Interviewer: The target is a DUF3219 domain-containing protein from Bacillaceae: MKQNLFINDFKIEAEQIMHQFVEKDGRKVNKLTIDFIVSHEDYHDVTTLLYKNNFDVKVPDSNLSFQAKISNYATSITNLYEENSKGTFHLELQEM

The starting nanobody, numbered sequentially rather than by an antibody scheme, is: QVQLQESGGGLVQAGGSLRLSCAASGSIDSISIWTWYRQAPGKQREWVATMLFDIGAFYASSVEGRFTLSRDNAKNTVYLQMNSLKPEDTAVYYCNLLQDFREYWGQGTQVTVSS

Designer: Every structure and binding change here is a computational prediction, not a measurement.

Interviewer: How do L98R, D100I and F101V in the binder's CDR3 loop affect recognition of the target?

Designer: Predicted recognition suffers. The loop gains positive charge and loses an aromatic ring, but neither the start nor this mutant docks reliably, so contacts cannot explain the drop.

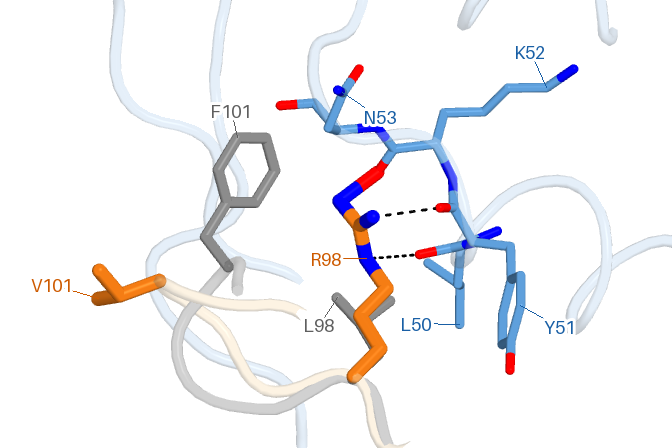
F101V and L98R near target L50, Y51, K52 and N53, with the old binder overlaid on the new pose, old side chains gray, new ones orange and target residues blue. Throughout, dashed lines are the polar contacts of just the one model drawn; only those that persist from model to model count as bonds in the text.

Interviewer: True or false: F101H alone would cost some binding.

Designer: True, the model has binding falling. Histidine keeps a ring but is smaller and more polar. The binder's placement remains uncertain, so I cannot name a lost contact.

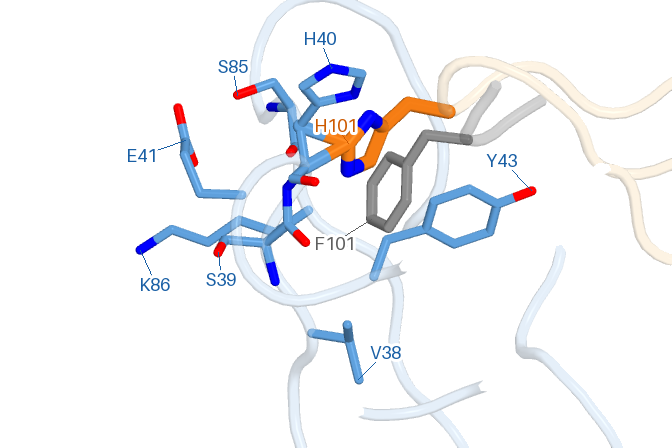
F101H beside target V38, H40, Y43 and K86.

Interviewer: Should I expect G56D, L98F and E103Y to boost binding?

Designer: No, expect a decline. CDR2 trades a flexible glycine for an acid, and CDR3 gains aromatic bulk. With no dependable pose, the cause stays open.

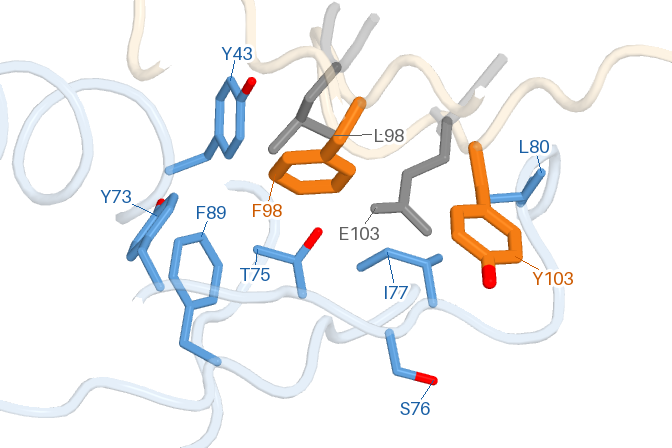
L98F and E103Y near target Y43, Y73, T75 and I77.

Interviewer: Does F101E undermine the starting design?

Designer: Yes, computed binding weakens. A carboxylate replaces a hydrophobic ring and would be costly to bury, though where it sits is uncertain.

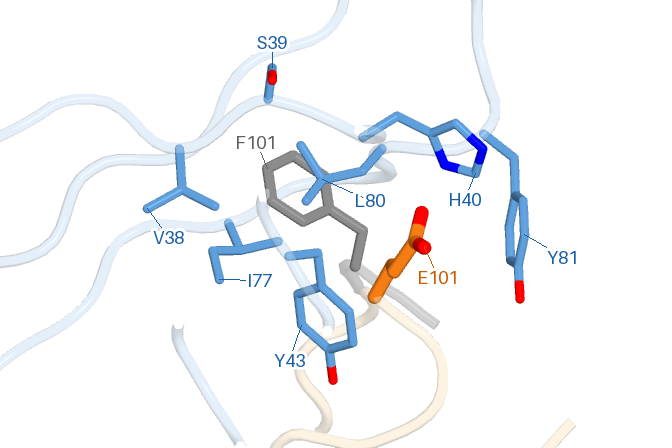
F101E with target V38, H40, Y43 and I77.

Interviewer: What does F101P do to recognition?

Designer: Modelled recognition suffers, again without a trustworthy pose. Histidine, glutamate and proline all fall short, which suggests that binder position 101 prefers a large hydrophobic side chain. The start remains the current lead.

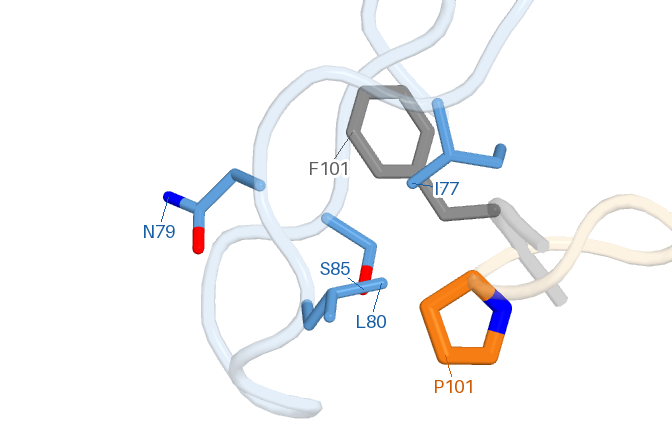
F101P near target I77, N79, L80 and S85, with the old binder overlaid on the new pose.

Interviewer: True or false: I33P in CDR1 would cost some binding.

Designer: False; predicted binding rises greatly, and this mutant becomes the current lead. The binder now has a well-defined pose, with its P33 against T47 on a target helix. Proline restricts the backbone and may favor a suitable loop shape in this sequence, though there are no reliable earlier contacts to compare.

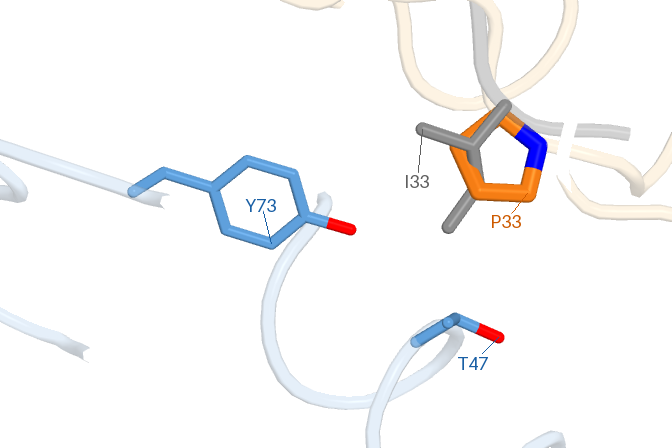
I33P beside target T47 and Y73.

Interviewer: Should I expect a boost from adding I31R, L52F and F58I?

Designer: Yes, a boost is predicted, and all three carry forward. In CDR2, F52 keeps leucine's contacts with target L50 and Y51 and also reaches T47 and Y73, spanning helix and strand. Binder I58 still meets target N53 and I70 but gives up Y73, while binder I55 leaves target Y51. Binder R31 rests against target H44, as isoleucine does. The ring's wider reach may help, but no substitution is isolated.

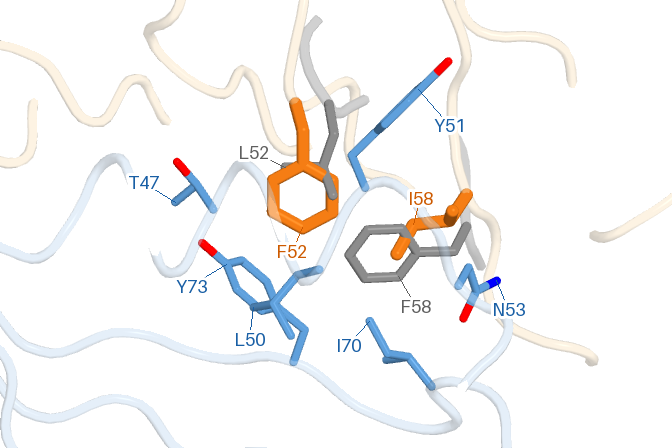
L52F and F58I among target T47, L50, Y51, N53, I70 and Y73.

Interviewer: Do T50L, F52W and D100S undermine what the current lead does well?

Designer: Yes, they lower computed binding. Binder L50 presses on target Y73, which threonine only grazes, while binder W52 lacks phenylalanine's contact with that tyrosine. Binder S100 keeps the backbone hydrogen bond to target Y43. Elsewhere, binder R102 gains target Y81, but binder P33 and F53 lose target T47 and T48, respectively. Enlarging two neighboring side chains at once may crowd this patch.

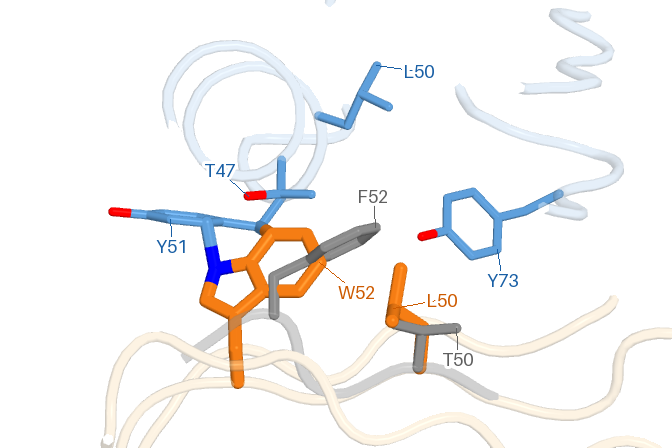
F52W and T50L with target T47, L50, Y51 and Y73.

Interviewer: Could you help me understand how P33I with F52W affects recognition?

Designer: Predicted recognition improves, making this the current lead. The restored I33 still meets target T47, and binder W52 covers target T47, L50, Y51 and Y73, as phenylalanine does. The contact changes lie elsewhere: binder R31 gains hydrogen bonds to target T47, T48 and the H44 backbone. Binder F53 loses target T48, and the backbones of binder D100 and F101 stop bonding to target Y43.

I infer a shift that seats the arginine better, though neither substitution can take sole credit. Evidently proline is not required in this background.

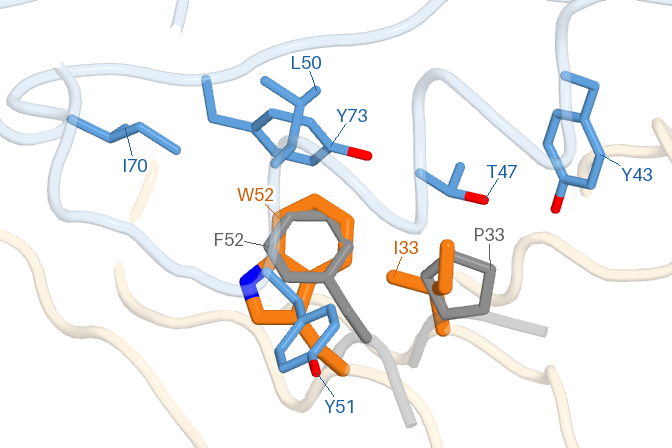
F52W and P33I among target Y43, T47, L50, Y51 and Y73.

Interviewer: True or false: R31N, F53M and E103V would cost some binding.

Designer: True, and the predicted loss is large. In the current lead, binder R31 bonds to the target helix, binder F53 lies against target T47 and Y51, and binder E103 hydrogen-bonds to target T75 and the I77 backbone. The mutant has no reliable pose, perhaps because all three loops lose support together.

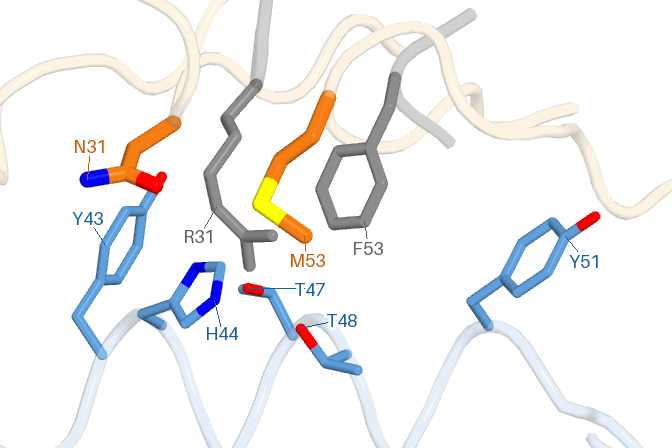
R31N and F53M near target H44, T47, T48 and Y51.

Interviewer: Should I expect W52T and I58Y to strengthen binding?

Designer: No, expect a steep decline. Of tryptophan's target partners, the small threonine keeps only Y51. Binder Y58 retains target I70 and trades N53 for L50, including a hydrogen bond to its backbone. CDR1 gains contacts around target L50 and Y51, but binder R31 loses part of its hold on target H44, and binder F53 leaves target T47. The new contacts apparently cannot replace the broad aromatic cover.

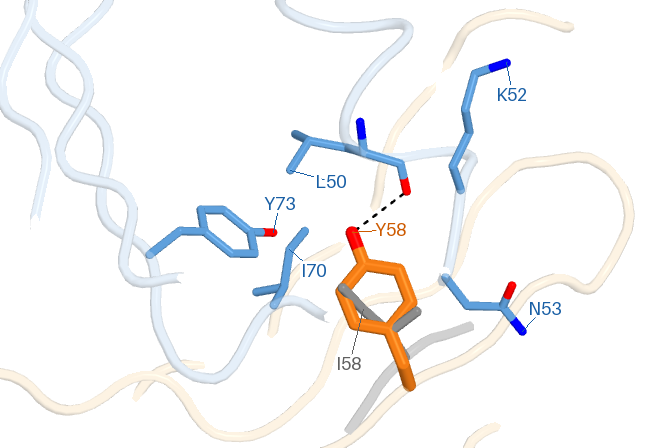
I58Y beside target L50, N53, I70 and Y73.

Interviewer: Do I33T and F101L undermine the current lead?

Designer: Yes, severely, according to the model. Binder F101 nestles among target V38, S39, H40, Y43, I77, S85, K86 and G87, and leucine no longer reaches V38, I77 or G87. Binder T33 swaps contact with target T47 for a hydrogen bond to Y43. Although binder E103 gains packing against target I77, binder R31 loses its bonds to target T47, T48 and the H44 backbone. An underfilled pocket and a disturbed CDR1 could both contribute.

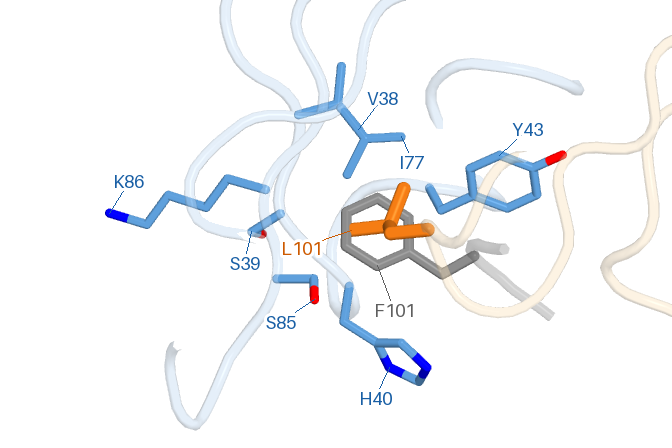
F101L among target V38, H40, Y43, I77 and K86.

Interviewer: What effect do I58R and D100L have on recognition?

Designer: Computed recognition suffers badly, and the pose becomes uncertain. Binder I58 sits against target N53 and I70, where a long, charged arginine may fit poorly. Binder D100 only brushes target Y43, but could matter for loop shape. I cannot separate the two effects.

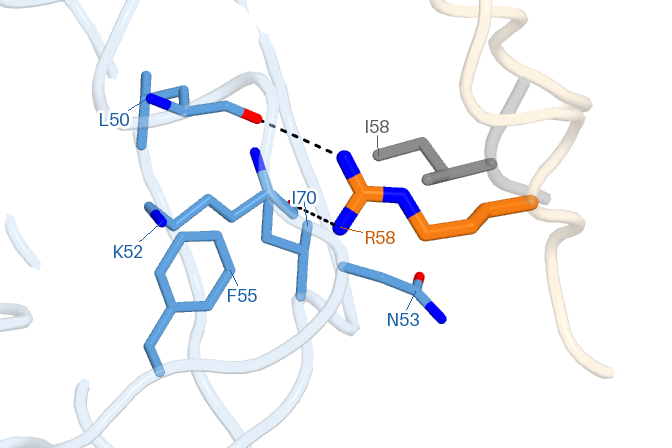
I58R near target L50, K52, N53, F55 and I70.

Interviewer: True or false: F53H, I58L and R102Y would cost some binding.

Designer: True, modelled binding drops sharply. Binder H53 loses phenylalanine's contacts with target T47 and Y51, and binder L58 keeps target N53 but not I70. Binder R102 only skims target I77 and N79, whereas tyrosine lies against N79 and E82 and hydrogen-bonds to the latter. Binder E103 also gains packing with target I77. Those gains seem outweighed by the thinner CDR2 contact and the loss of binder R31's bonds to target T47, T48 and the H44 backbone.

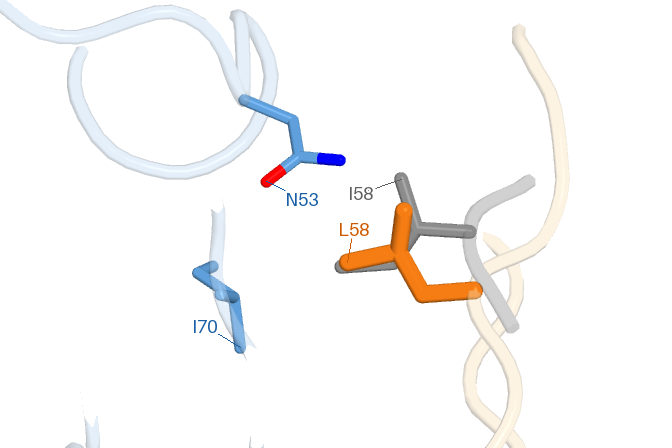
I58L beside target N53 and I70.

Interviewer: Should I expect R31L alone to boost binding?

Designer: No, expect a large decline. Leucine still touches target H44, but its side chain cannot form arginine's hydrogen bonds to H44, T47 and T48. As a single substitution, this is good evidence that the helix favors a polar partner here, beyond simple packing.

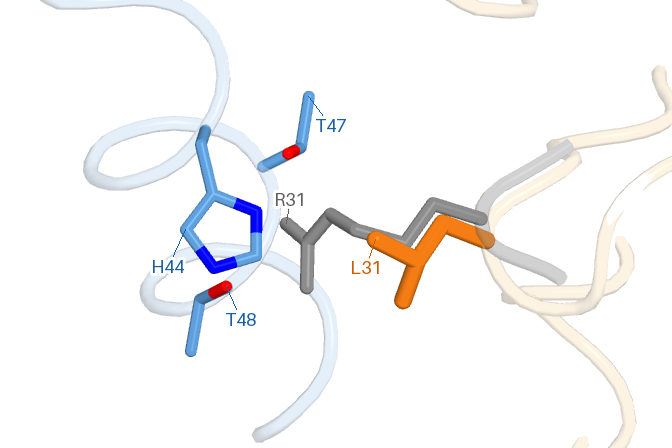
R31L with target H44, T47 and T48.

Interviewer: Do Q99L and E103A undermine what the current lead achieves?

Designer: Yes, predicted binding is far weaker. Binder position 99 loses only a faint contact with target Y43. Alanine at 103 forfeits the hydrogen bonds to target T75 and the I77 backbone, merely grazing I77 and N79. Binder R31 also loses its bond to the target H44 backbone. The missing carboxylate is a plausible cause, though it is not isolated.

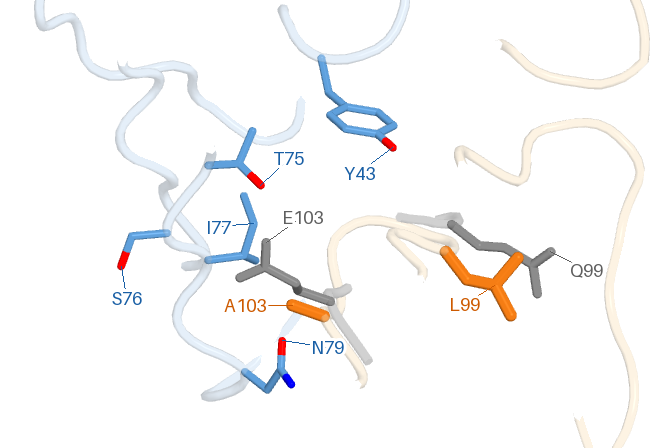
E103A and Q99L near target Y43, T75, I77 and N79.

Interviewer: How does recognition respond to W52L, I58F and R102K?

Designer: It suffers greatly in the prediction. Binder L52 retains only target L50, binder F58 retains only target I70, and lysine loses arginine's marginal contacts. Binder T50 gains target Y73, but framework residues Y37 and W47 lose target A74 and I70, respectively. Shrinking position 52 while enlarging 58 may spoil the fit across helix and strand.

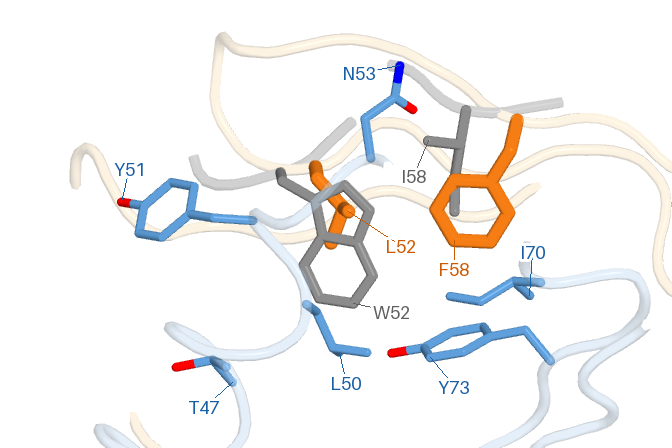
W52L and I58F among target T47, L50, Y51, N53, I70 and Y73.

Interviewer: True or false: R31I, T50S and I55A would cost some binding.

Designer: True, the computed loss is large. Binder I31 touches target H44 without arginine's hydrogen bonds, echoing leucine. Binder S50, like threonine, hardly meets target Y73, and binder A55 no longer reaches target Y51. Binder Y37 and F53 lose target A74 and T47, respectively, while binder E103 gains packing with target I77. Losing arginine probably matters, though the other substitutions may add to the cost.

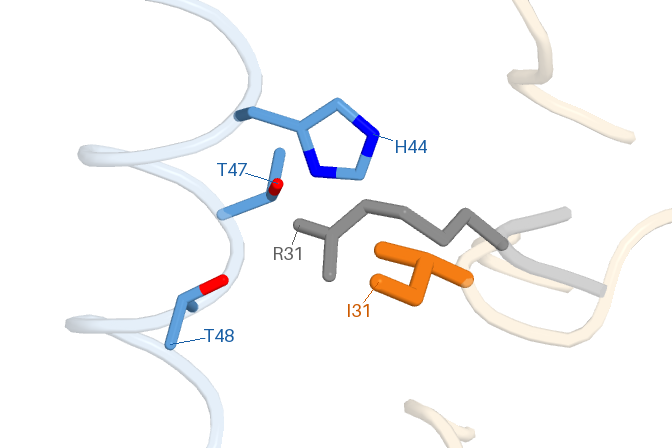
R31I beside target H44, T47 and T48.

Interviewer: Which design comes out best overall?

Designer: The one carrying I31R, L52W and F58I relative to the start, with isoleucine restored at 33. Its predicted binding is far better than the start's, and its interface is confidently modelled.

Its sequence is: QVQLQESGGGLVQAGGSLRLSCAASGSIDSRSIWTWYRQAPGKQREWVATMWFDIGAIYASSVEGRFTLSRDNAKNTVYLQMNSLKPEDTAVYYCNLLQDFREYWGQGTQVTVSS

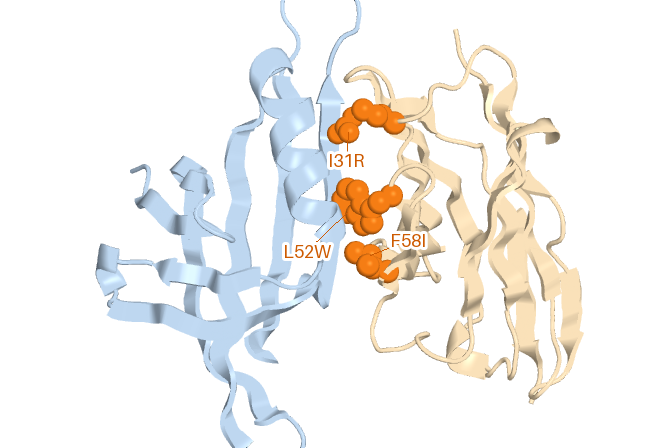
The whole final complex, with the target pale blue, the binder pale orange and side chains that differ from the start as orange spheres.

Interviewer: What does this target want from a binder?

Designer: The predictions favor a long hydrogen-bond donor, arginine, at binder position 31, facing target H44, T47 and T48. They also favor large aromatics: tryptophan at 52, bridging the target helix and Y73, and phenylalanine at 101, filling the pocket around target Y43 and I77.

Evidence from combined substitutions supports keeping binder I33, F53 and I55 as hydrophobic cover for target T47 and Y51, isoleucine at 58 against target N53 and I70, and glutamate at 103 to accept hydrogen bonds from the target strand. The modelled interface also uses binder L98 against target Y43 and I77, framework aromatics Y37 and W47 along target I70 to A74, and a salt bridge from binder E64 to target K69.

The predictions argue against aliphatic residues at 31, smaller side chains at 52 or 101, and enlarging 50 and 52 together. New contacts elsewhere do not appear to repay the loss of the central ones.